# A nanobody against an Smr domain-containing protein, replacement by replacement

The starting design is a 126-residue nanobody that rests against its target, an Smr domain-containing protein from Chloroflexota, using all three CDR loops and part of its framework.

Target sequence: MPYQRPDQSNLYKLMSLSTEINLRHLSVRLGKEKLESYIDRAAAAGIVIIKIIHGRSGGDMRRATHELLERHPLVTDFEHPAAPSEGGPGVTIAKLVHIQN

Starting design: EVQLVESGGGVVQPGGSLRLSCAASGFTLSNYVMYWYRQAAGIERELIASILPNGKTKYVKSVKGRFTISRDNSENTMYLQMNSLRAEDTGLYYCAKLEIPVWDISRGRWKAALYWGQGTLVTVSS

Computed backbone of the complex, before any changes:
Amino acid sequence: MPYQRPDQSNLYKLMSLSTEINLRHLSVRLGKEKLESYIDRAAAAGIVIIKIIHGRSGGDMRRATHELLERHPLVTDFEHPAAPSEGGPGVTIAKLVHIQN
Amino acid sequence: EVQLVESGGGVVQPGGSLRLSCAASGFTLSNYVMYWYRQAAGIERELIASILPNGKTKYVKSVKGRFTISRDNSENTMYLQMNSLRAEDTGLYYCAKLEIPVWDISRGRWKAALYWGQGTLVTVSS
């Protein structure tokens, strides 16, 4: 797969990226797509800790989130449930590879 | 120029062991996040293990406890020790080096860029 390296014009798109992502009210398929794209962007922006809001009911989004985090090359660790102050069972906290320029 | 050369693949009985090697040149292996991936026929490549510059390792559930990733920094080589092999471990095994995430024009999104070796085939057959 041919790739382009980031340049100045592409890097500014990362400057406003949130450190949390909300997957509630999405289908599992769309949630996985959104999360996968977000992780790549977050790591490129130098974000090393992210909050993933997947919700509590059913558990399907939570399980899909955890499967994705396990396989994702940029994820080094994750914890669930989050601390109560960070959202508890409806949230997973993930650590990302620190990419140095 | 960056090169990754895998070796050590072969045919082995279920329950057997193999040790794969990934010889790196053109960069210092211990400065980068390095990976082992595998690909069975008809399936996308899957991450199986990683090792960070600080030596921390991560494994997917299907190989945890059976496979061990390691490296020898003096030889600039990464290894995958595979024990208790099963038929479902059959596939082409790749080492990979993490590059800076790049904008993927064809998909319109950021993507982790991995530099890949050419792979070494592991066949587990009874």
């Amino acid at each position: 797969m041919p790739y382009q390296r980031p340049d100045q014009s592409n890097l500014y798109k990362l400057m406003s990226l949130s450190t949390e992502i909300n997957l509630r009210h999405l289908s599992v398929r769309l949630g996985k797509e959104k999360l996968e794209s977000y992780i790549d962007r977050a790591a490129a922006a130098g974000i090393v800790i992210i909050k993933i809001i997947h919700g509590r009911s059913g558990g399907d989004m939570r399980r899909a989130t955890h499967e994705l985090l396990e396989r994702h090359p940029l994820v080094t660790d994750f914890e669930h449930p989050a601390a109560p102050s960070e959202g508890g069972p409806g949230v997973t906290i993930a650590k990302l590879v620190h990419i140095q320029n | 120029e960056v090169q990754l050369v895998e070796s050590g693949g072969g045919v082995v009985q279920p329950g057997g062991s193999l040790r794969l090697s990934c010889a790196a040149s053109g960069f210092t292996l211990s400065n980068y996040v390095m990976y082992w991936y595998r690909q069975a026929a008809g399936i996308e490549r899957e991450l199986i293990a990683s090792i960070l510059p600080n030596g921390k390792t991560k494994y997917v559930k299907s190989v945890k406890g059976r496979f061990t990733i390691s490296r020898d920094n003096s030889e600039n080589t990464m290894y995958l020790q595979m024990n208790s092999l099963r038929a479902e471990d059959t596939g082409l095994y790749y080492c990979a080096k993490l590059e800076i995430p790049v904008w993927d024009i064809s998909r319109g999104r950021w993507k982790a860029a991995l530099y890949w070796g050419q792979g070494t085939l592991v066949t587990v057959s009874s």

Numbering is sequential along each chain and follows no antibody scheme. In the binder's CDR1, V33 meets target V97, and Y35 hydrogen-bonds to the backbone of target P73. In CDR2, L52 lies against target T76, while K58 hydrogen-bonds to the target backbone at L69, E70, H72 and V75. Framework residues touch target E70 and R71, and CDR3 covers the target's N-terminal region, the helix bearing D40, R41 and A44, and loop residues L74 and I99.

All structures and outcomes here come from computation, with nothing measured by experiment. Each step is compared with the working design, the best one up to that point.

## 1. Position 100

If the binder carries I to G at position 100, does predicted binding get stronger?

Result: Yes, it is predicted to get much stronger, and this becomes the working design.

Both residues only graze target I99, so contacts do not explain the gain. Glycine may relieve crowding or let CDR3 bend in a way that isoleucine resists.

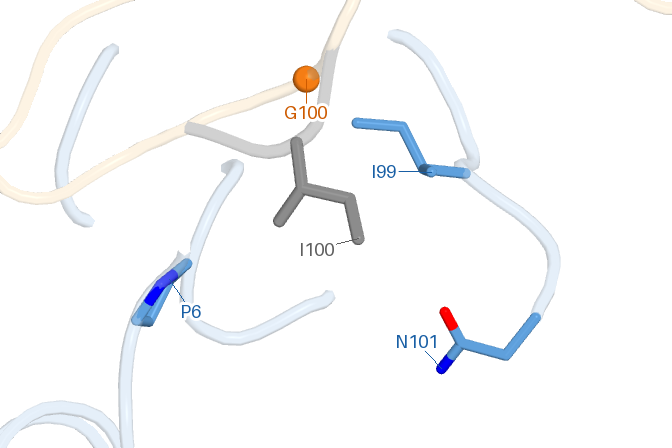
I to G at position 100, with the old residue gray, the new one orange, and target P6, I99 and N101 blue. In every panel, a dashed line is a polar contact in that particular model; the text follows the consensus of the predictions, so the two can differ.

## 2. Positions 100 and 106

Does G to R at position 100, with S to E at position 106, gain or lose predicted affinity?

Result: It loses predicted affinity, and neither replacement is kept.

The arginine reaches target N101, while binder position 106 lets go of target M1. The pose shifts, costing binder V102 its contacts with target Y3 and Q4, and binder W103 its backbone hydrogen bond to Q4. Either replacement could be responsible.

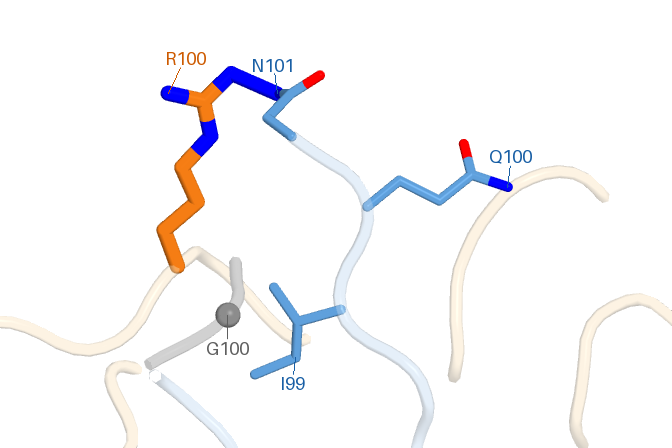
G to R at position 100, beside target I99, Q100 and N101.

## 3. Positions 52 and 112

Consider L to F at position 52 with A to I at position 112. Does the pair raise, lower or preserve predicted binding?

Result: It raises predicted binding, and both replacements join the working design.

In CDR2, F52 keeps target T76 and adds V97, which binder L98 gives up. In CDR3, alanine touches only target L74, whereas I112 also reaches D40, H72 and P73. The larger hydrophobic side chains plausibly fill spare room, though their shares cannot be separated.

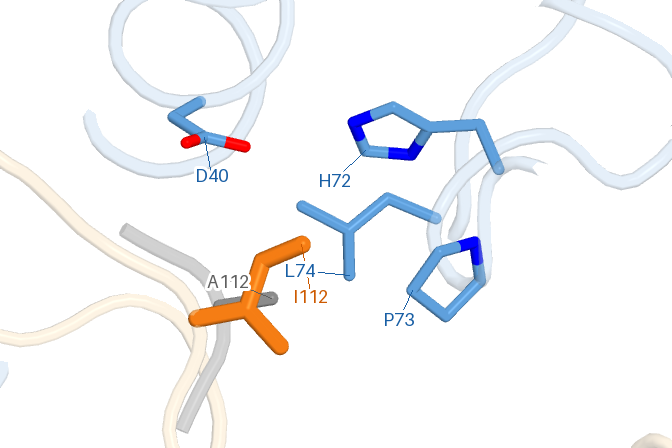
A to I at position 112, with target D40, H72, P73 and L74.

## 4. Positions 58 and 112

True or false: K to S at position 58, with I to L at position 112, is predicted to outperform the working design.

Result: False, it is predicted to fall far short and is set aside.

No reliable bound arrangement emerges. Serine is probably too short for lysine's hydrogen bonds to the target backbone, although leucine's different branching may also matter.

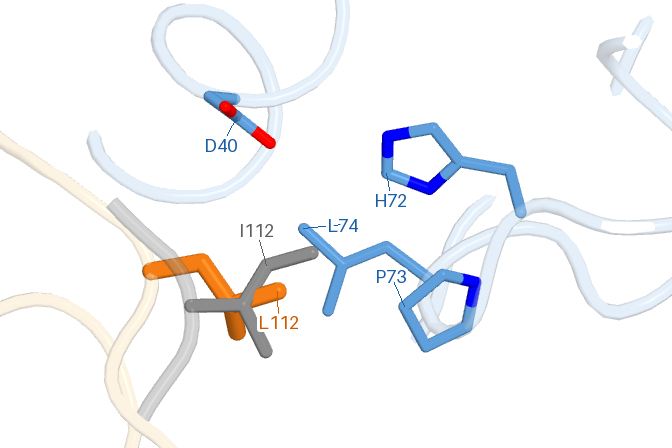
I to L at position 112, with target D40, H72, P73 and L74.

## 5. Positions 58, 102 and 110

Suppose you could order a variant with K to W at position 58, V to S at position 102 and W to V at position 110. Should you expect better or worse binding?

Result: Worse; predicted binding drops sharply, so the working design stands.

The variant cannot be placed with confidence. In the working design, V102 touches target Y3 and Q4, and W110 spans target P6, N10, L14, D40, R41 and A44. Valine is unlikely to cover that surface, but losing binder K58 is another suspect.

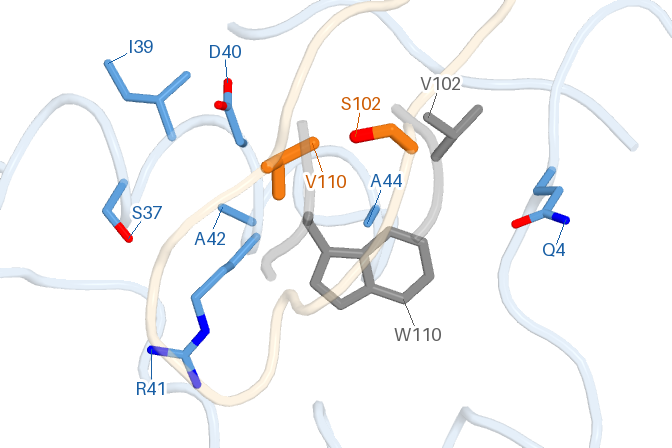
W to V at position 110 and V to S at position 102, laid onto the earlier pose near target Q4, D40, R41 and A44.

## 6. Positions 103 and 110

How do W to E at position 103 and W to M at position 110 affect the modelled bound state?

Result: The modelled complex is greatly destabilised, and both tryptophans stay.

Again the binder's placement is uncertain. Glutamate might seem a good partner for target K13, which W103 leans on, but removing two broad rings may cost more than a charge pair could return.

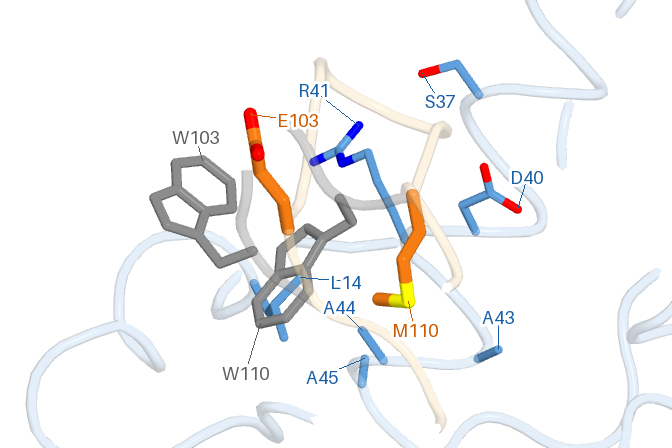
W to M at position 110 and W to E at position 103, laid onto the earlier pose near target L14, D40, R41 and A44.

## 7. Position 99

If the binder carries E to S at position 99, does predicted binding strengthen?

Result: No, it is predicted to weaken greatly, so E99 stays.

Neither side chain holds a lasting contact with the target. Yet the pose moves: binder V102 leaves target Y3 and Q4, and binder W110 leaves target P6. The glutamate may help hold CDR3 in shape.

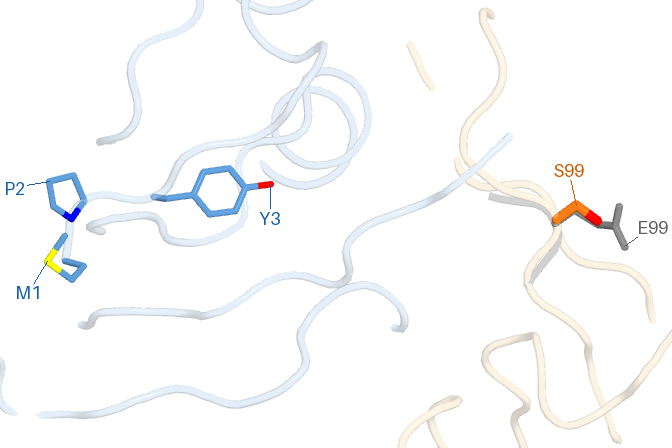
E to S at position 99, with target M1, P2 and Y3.

## 8. Positions 33 and 110

Is predicted affinity gained or lost with V to I at position 33 and W to F at position 110?

Result: Much predicted affinity is lost, and the pair is dropped.

Binder I33 meets target V97 just as valine does. F110 no longer reaches target N10 or D40, and binder K56 loses its packing against target D77. The smaller ring is a plausible cause, though it is not tested alone.

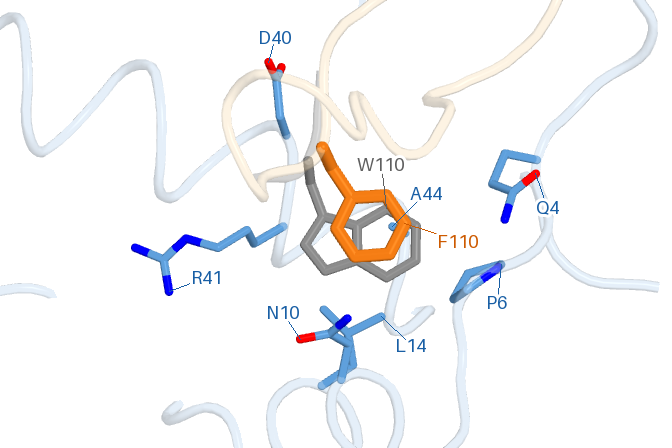
W to F at position 110, among target P6, N10, L14, D40, R41 and A44.

## 9. Position 100

Consider G to R at position 100 on its own. Does it raise, lower or preserve predicted binding?

Result: It lowers predicted binding, so glycine remains.

Arginine again reaches target N101, but binder V102, W110 and I112 lose target Q4, L14 and H72, respectively. A large side chain here seems to unsettle the rest of CDR3.

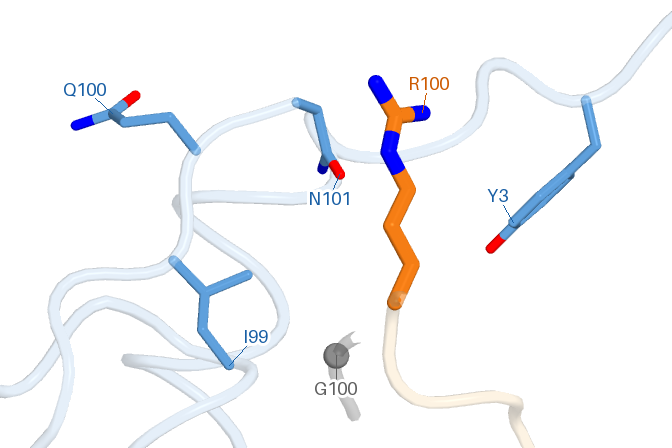
G to R at position 100, with target Y3, I99, Q100 and N101.

## 10. Position 103

True or false: W to Y at position 103 beats the working design in predicted binding.

Result: False, the two are predicted to be about level, and the working design is unchanged.

Either ring lies against target K13, whose long aliphatic stem suits an aromatic face. Y103 adds a backbone-to-backbone hydrogen bond with target Q4, without evident benefit.

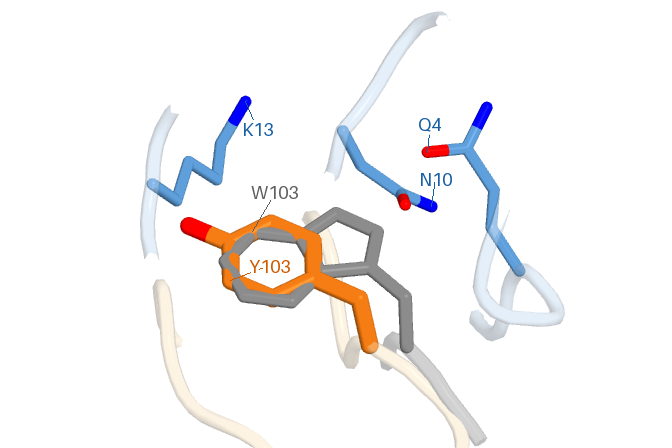
W to Y at position 103, with target Q4, N10 and K13.

## 11. Position 98

Would you expect a variant with L to Y at position 98 to bind better or worse?

Result: Worse; predicted binding drops, and L98 is retained.

Tyrosine keeps target L74 and adds target I99, while binder W103 and I105 gain contacts with target Q4 and P2. However, binder P101 loses I99, and binder I112 loses target D40 and H72. The ring may displace neighbours that are already well seated.

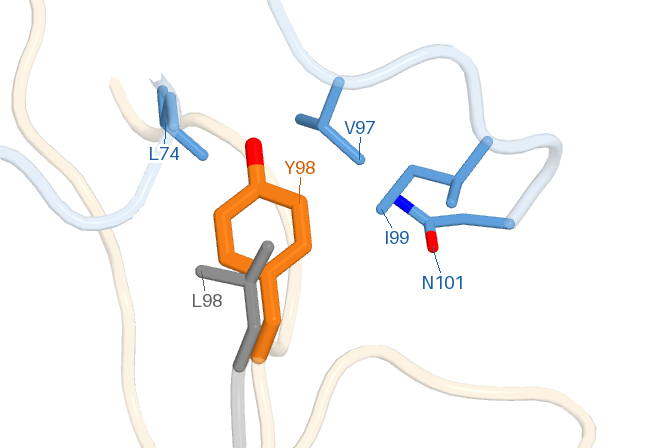
L to Y at position 98, with target L74, V97, I99 and N101.

## 12. Positions 56, 99 and 110

What happens to the modelled complex with K to R at position 56, E to S at position 99 and W to F at position 110?

Result: It is predicted to be strongly destabilised, and nothing carries forward.

In CDR2, R56 preserves the salt bridge to target D77 and adds a hydrogen bond to the backbone of target T76. But F110 loses target P6, N10 and L14, and binder V102 and I112 also shed contacts. S99 still has no stable partner and, judging by step 7, could account for a large loss alone.

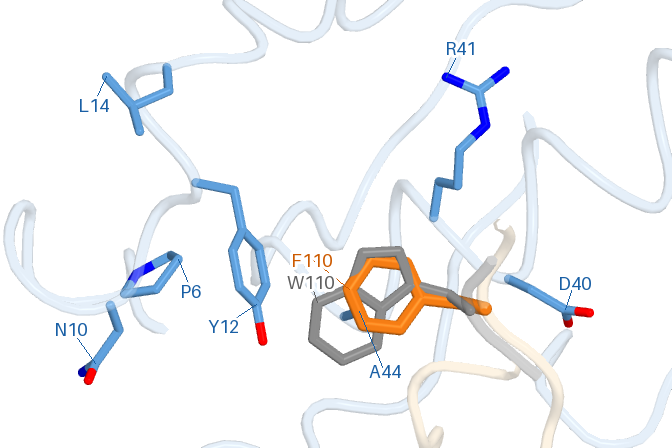
W to F at position 110, near target P6, N10, L14, D40, R41 and A44.

## 13. Position 58

If the binder carries K to R at position 58, is binding predicted to get stronger?

Result: No, it is predicted to weaken instead, so lysine stays.

Arginine keeps the hydrogen bonds to the backbone of target L69 and V75 but loses those to E70 and H72, while adding packing against V75 and T76. Binder K56 also loses packing with target D77. Lysine's compact ammonium group probably fits the carbonyls at this helix end better than a flat guanidinium does.

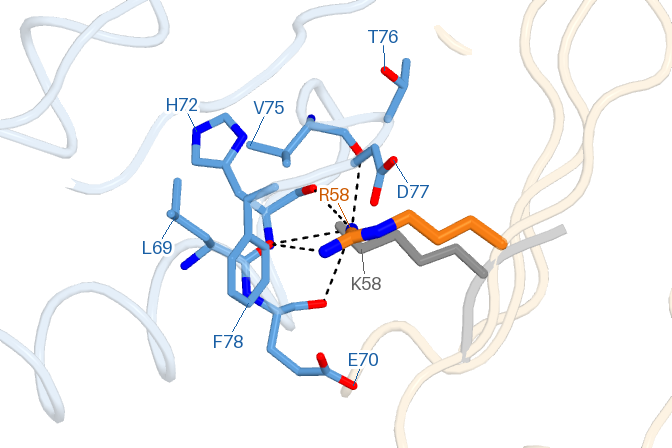
K to R at position 58, with target L69, E70, H72, V75 and T76.

## 14. Positions 35, 59 and 98

Do Y to W at position 35, Y to F at position 59 and L to M at position 98 gain or lose predicted affinity?

Result: Together they lose a great deal of predicted affinity and are discarded.

There is no trustworthy pose to inspect. In the working design, Y35 and L98 hold target P73 and L74, while Y59 only brushes target E70. Tryptophan might crowd P73, but the cause is unresolved.

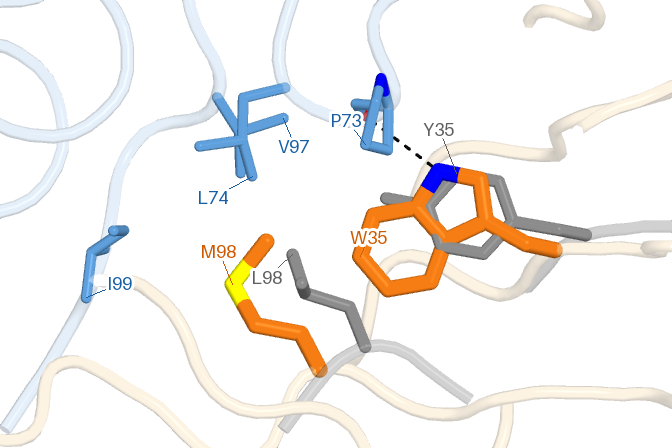
L to M at position 98 and Y to W at position 35, with target P73, L74, V97 and I99.

## 15. Positions 35, 56 and 98

Consider Y to M at position 35, K to H at position 56 and L to W at position 98. Is predicted binding raised, lowered or preserved?

Result: Predicted binding is lowered steeply, and the working design stands.

No convincing complex is found. Methionine lacks the hydroxyl for bonding to target P73, histidine is usually too weakly charged to pair well with target D77, and tryptophan may crowd target L74. Any of these could contribute.

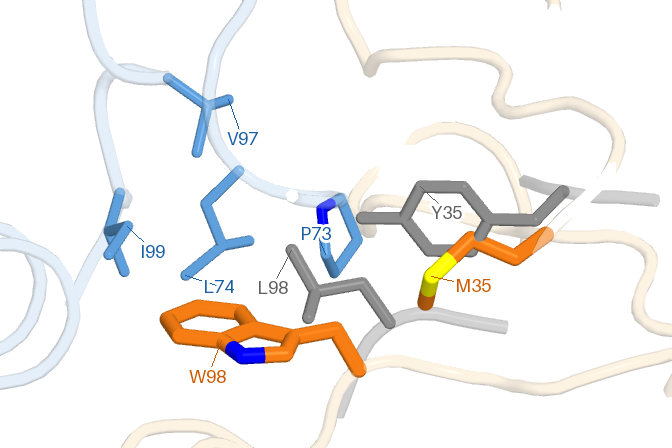
L to W at position 98 and Y to M at position 35, with target P73, L74, V97 and I99.

## 16. Position 99

True or false: E to W at position 99 is predicted to outperform the working design.

Result: False, it is predicted to underperform by a wide margin and is not kept.

Tryptophan gains contact with target R5, and binder I105 forms a backbone hydrogen bond with target P2, while binder I112 loses target H72. These changes hardly explain so large a drop. With serine also faring badly, glutamate's charge or structural role probably matters.

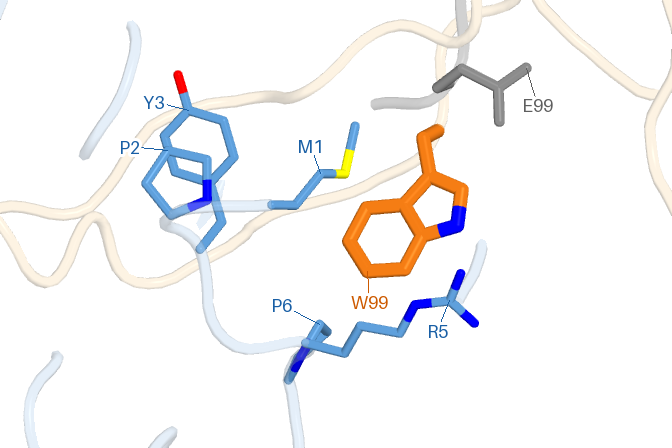
E to W at position 99, with target P2, Y3, R5 and P6.

## 17. Positions 100 and 101

Offered a variant with G to Y at position 100 and P to T at position 101, should you expect better or worse binding?

Result: Far worse, according to the prediction, so neither is adopted.

Y100 only skims target Q100. Proline contacts target A43, A44 and I99, whereas threonine keeps only A44, and binder V102 and W110 lose contacts near the target's N-terminus. The glycine-proline pair may set a turn that positions CDR3.

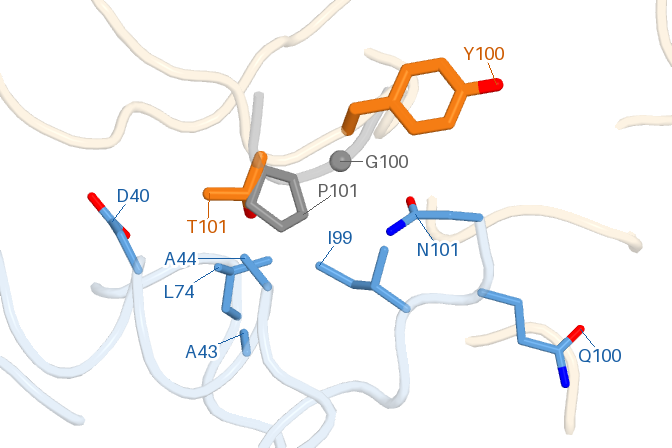
P to T at position 101 and G to Y at position 100, with target A43, A44, I99 and Q100.

## 18. Positions 103, 105 and 112

How do W to Y at position 103, I to D at position 105 and I to V at position 112 affect the modelled bound state?

Result: It is predicted to be stabilised, and all three enter the working design.

Y103 still lies against target K13, now hydrogen-bonding to it and touching N10. D105 grazes target N10, where isoleucine has no regular partner, and V112 retains only target P73 and L74. Binder V102 releases target Y3 and Q4, while binder Y32 gains target P2 and Y3, and the backbone of binder V33 hydrogen-bonds to Y3. Since tyrosine alone ties in step 10, the gain probably needs at least one of its companions.

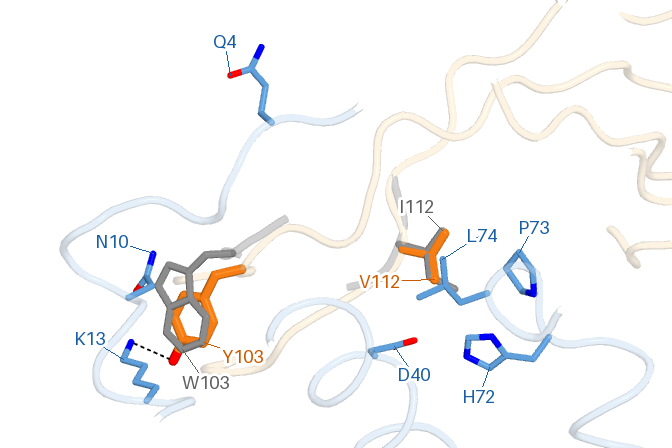
I to V at position 112 and W to Y at position 103, with target N10, K13, P73 and L74.

## 19. Position 35

If the binder carries Y to H at position 35, does predicted binding get stronger?

Result: No, predicted binding stays about the same, and Y35 remains.

Histidine, another ring that can donate a hydrogen bond, preserves both the packing and the backbone bond at target P73. Binder L47 gains P73, while binder F52 loses target V97 and binder K58 loses packing against target E70.

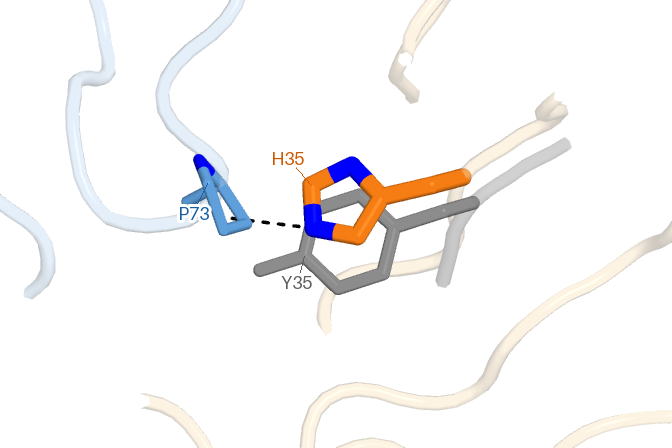
Y to H at position 35, beside target P73.

## What the target wants from a binder

The best design overall comes from step 18 and is predicted to bind far better than the start. It differs by carrying F52, G100, Y103, D105 and V112.

Final design: EVQLVESGGGVVQPGGSLRLSCAASGFTLSNYVMYWYRQAAGIERELIASIFPNGKTKYVKSVKGRFTISRDNSENTMYLQMNSLRAEDTGLYYCAKLEGPVYDDSRGRWKVALYWGQGTLVTVSS

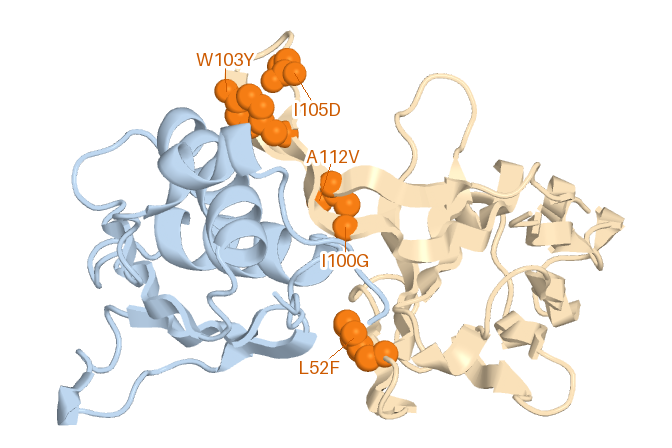
The final complex, with the target pale blue, the binder pale orange and side chains that differ from the start as orange spheres.

Along the target's L69 to D77 stretch, the predictions favor lysine at binder position 58 to bond with the backbone, and a hydrogen-bonding ring, tyrosine or histidine, at position 35. Moderately sized aliphatic residues at binder positions 98 and 112 cover target L74. Binder F52 bridges target T76 and V97, and binder K56 pairs with target D77, though neither is tested alone.

In CDR3, the predictions favor E99 and G100 despite their scant contacts, followed by P101 against target A43 and A44. Position 103 suits an aromatic ring beside target K13. Binder W110 spans two helical segments of the target, and every variant lacking it fares far worse, although each carries other replacements too.

The predictions argue against bulk at binder positions 98 and 100, a smaller side chain at 110, and replacing E99 or K58, even when arginine preserves the lysine's charge. Judge each new contact together with whatever it disturbs elsewhere.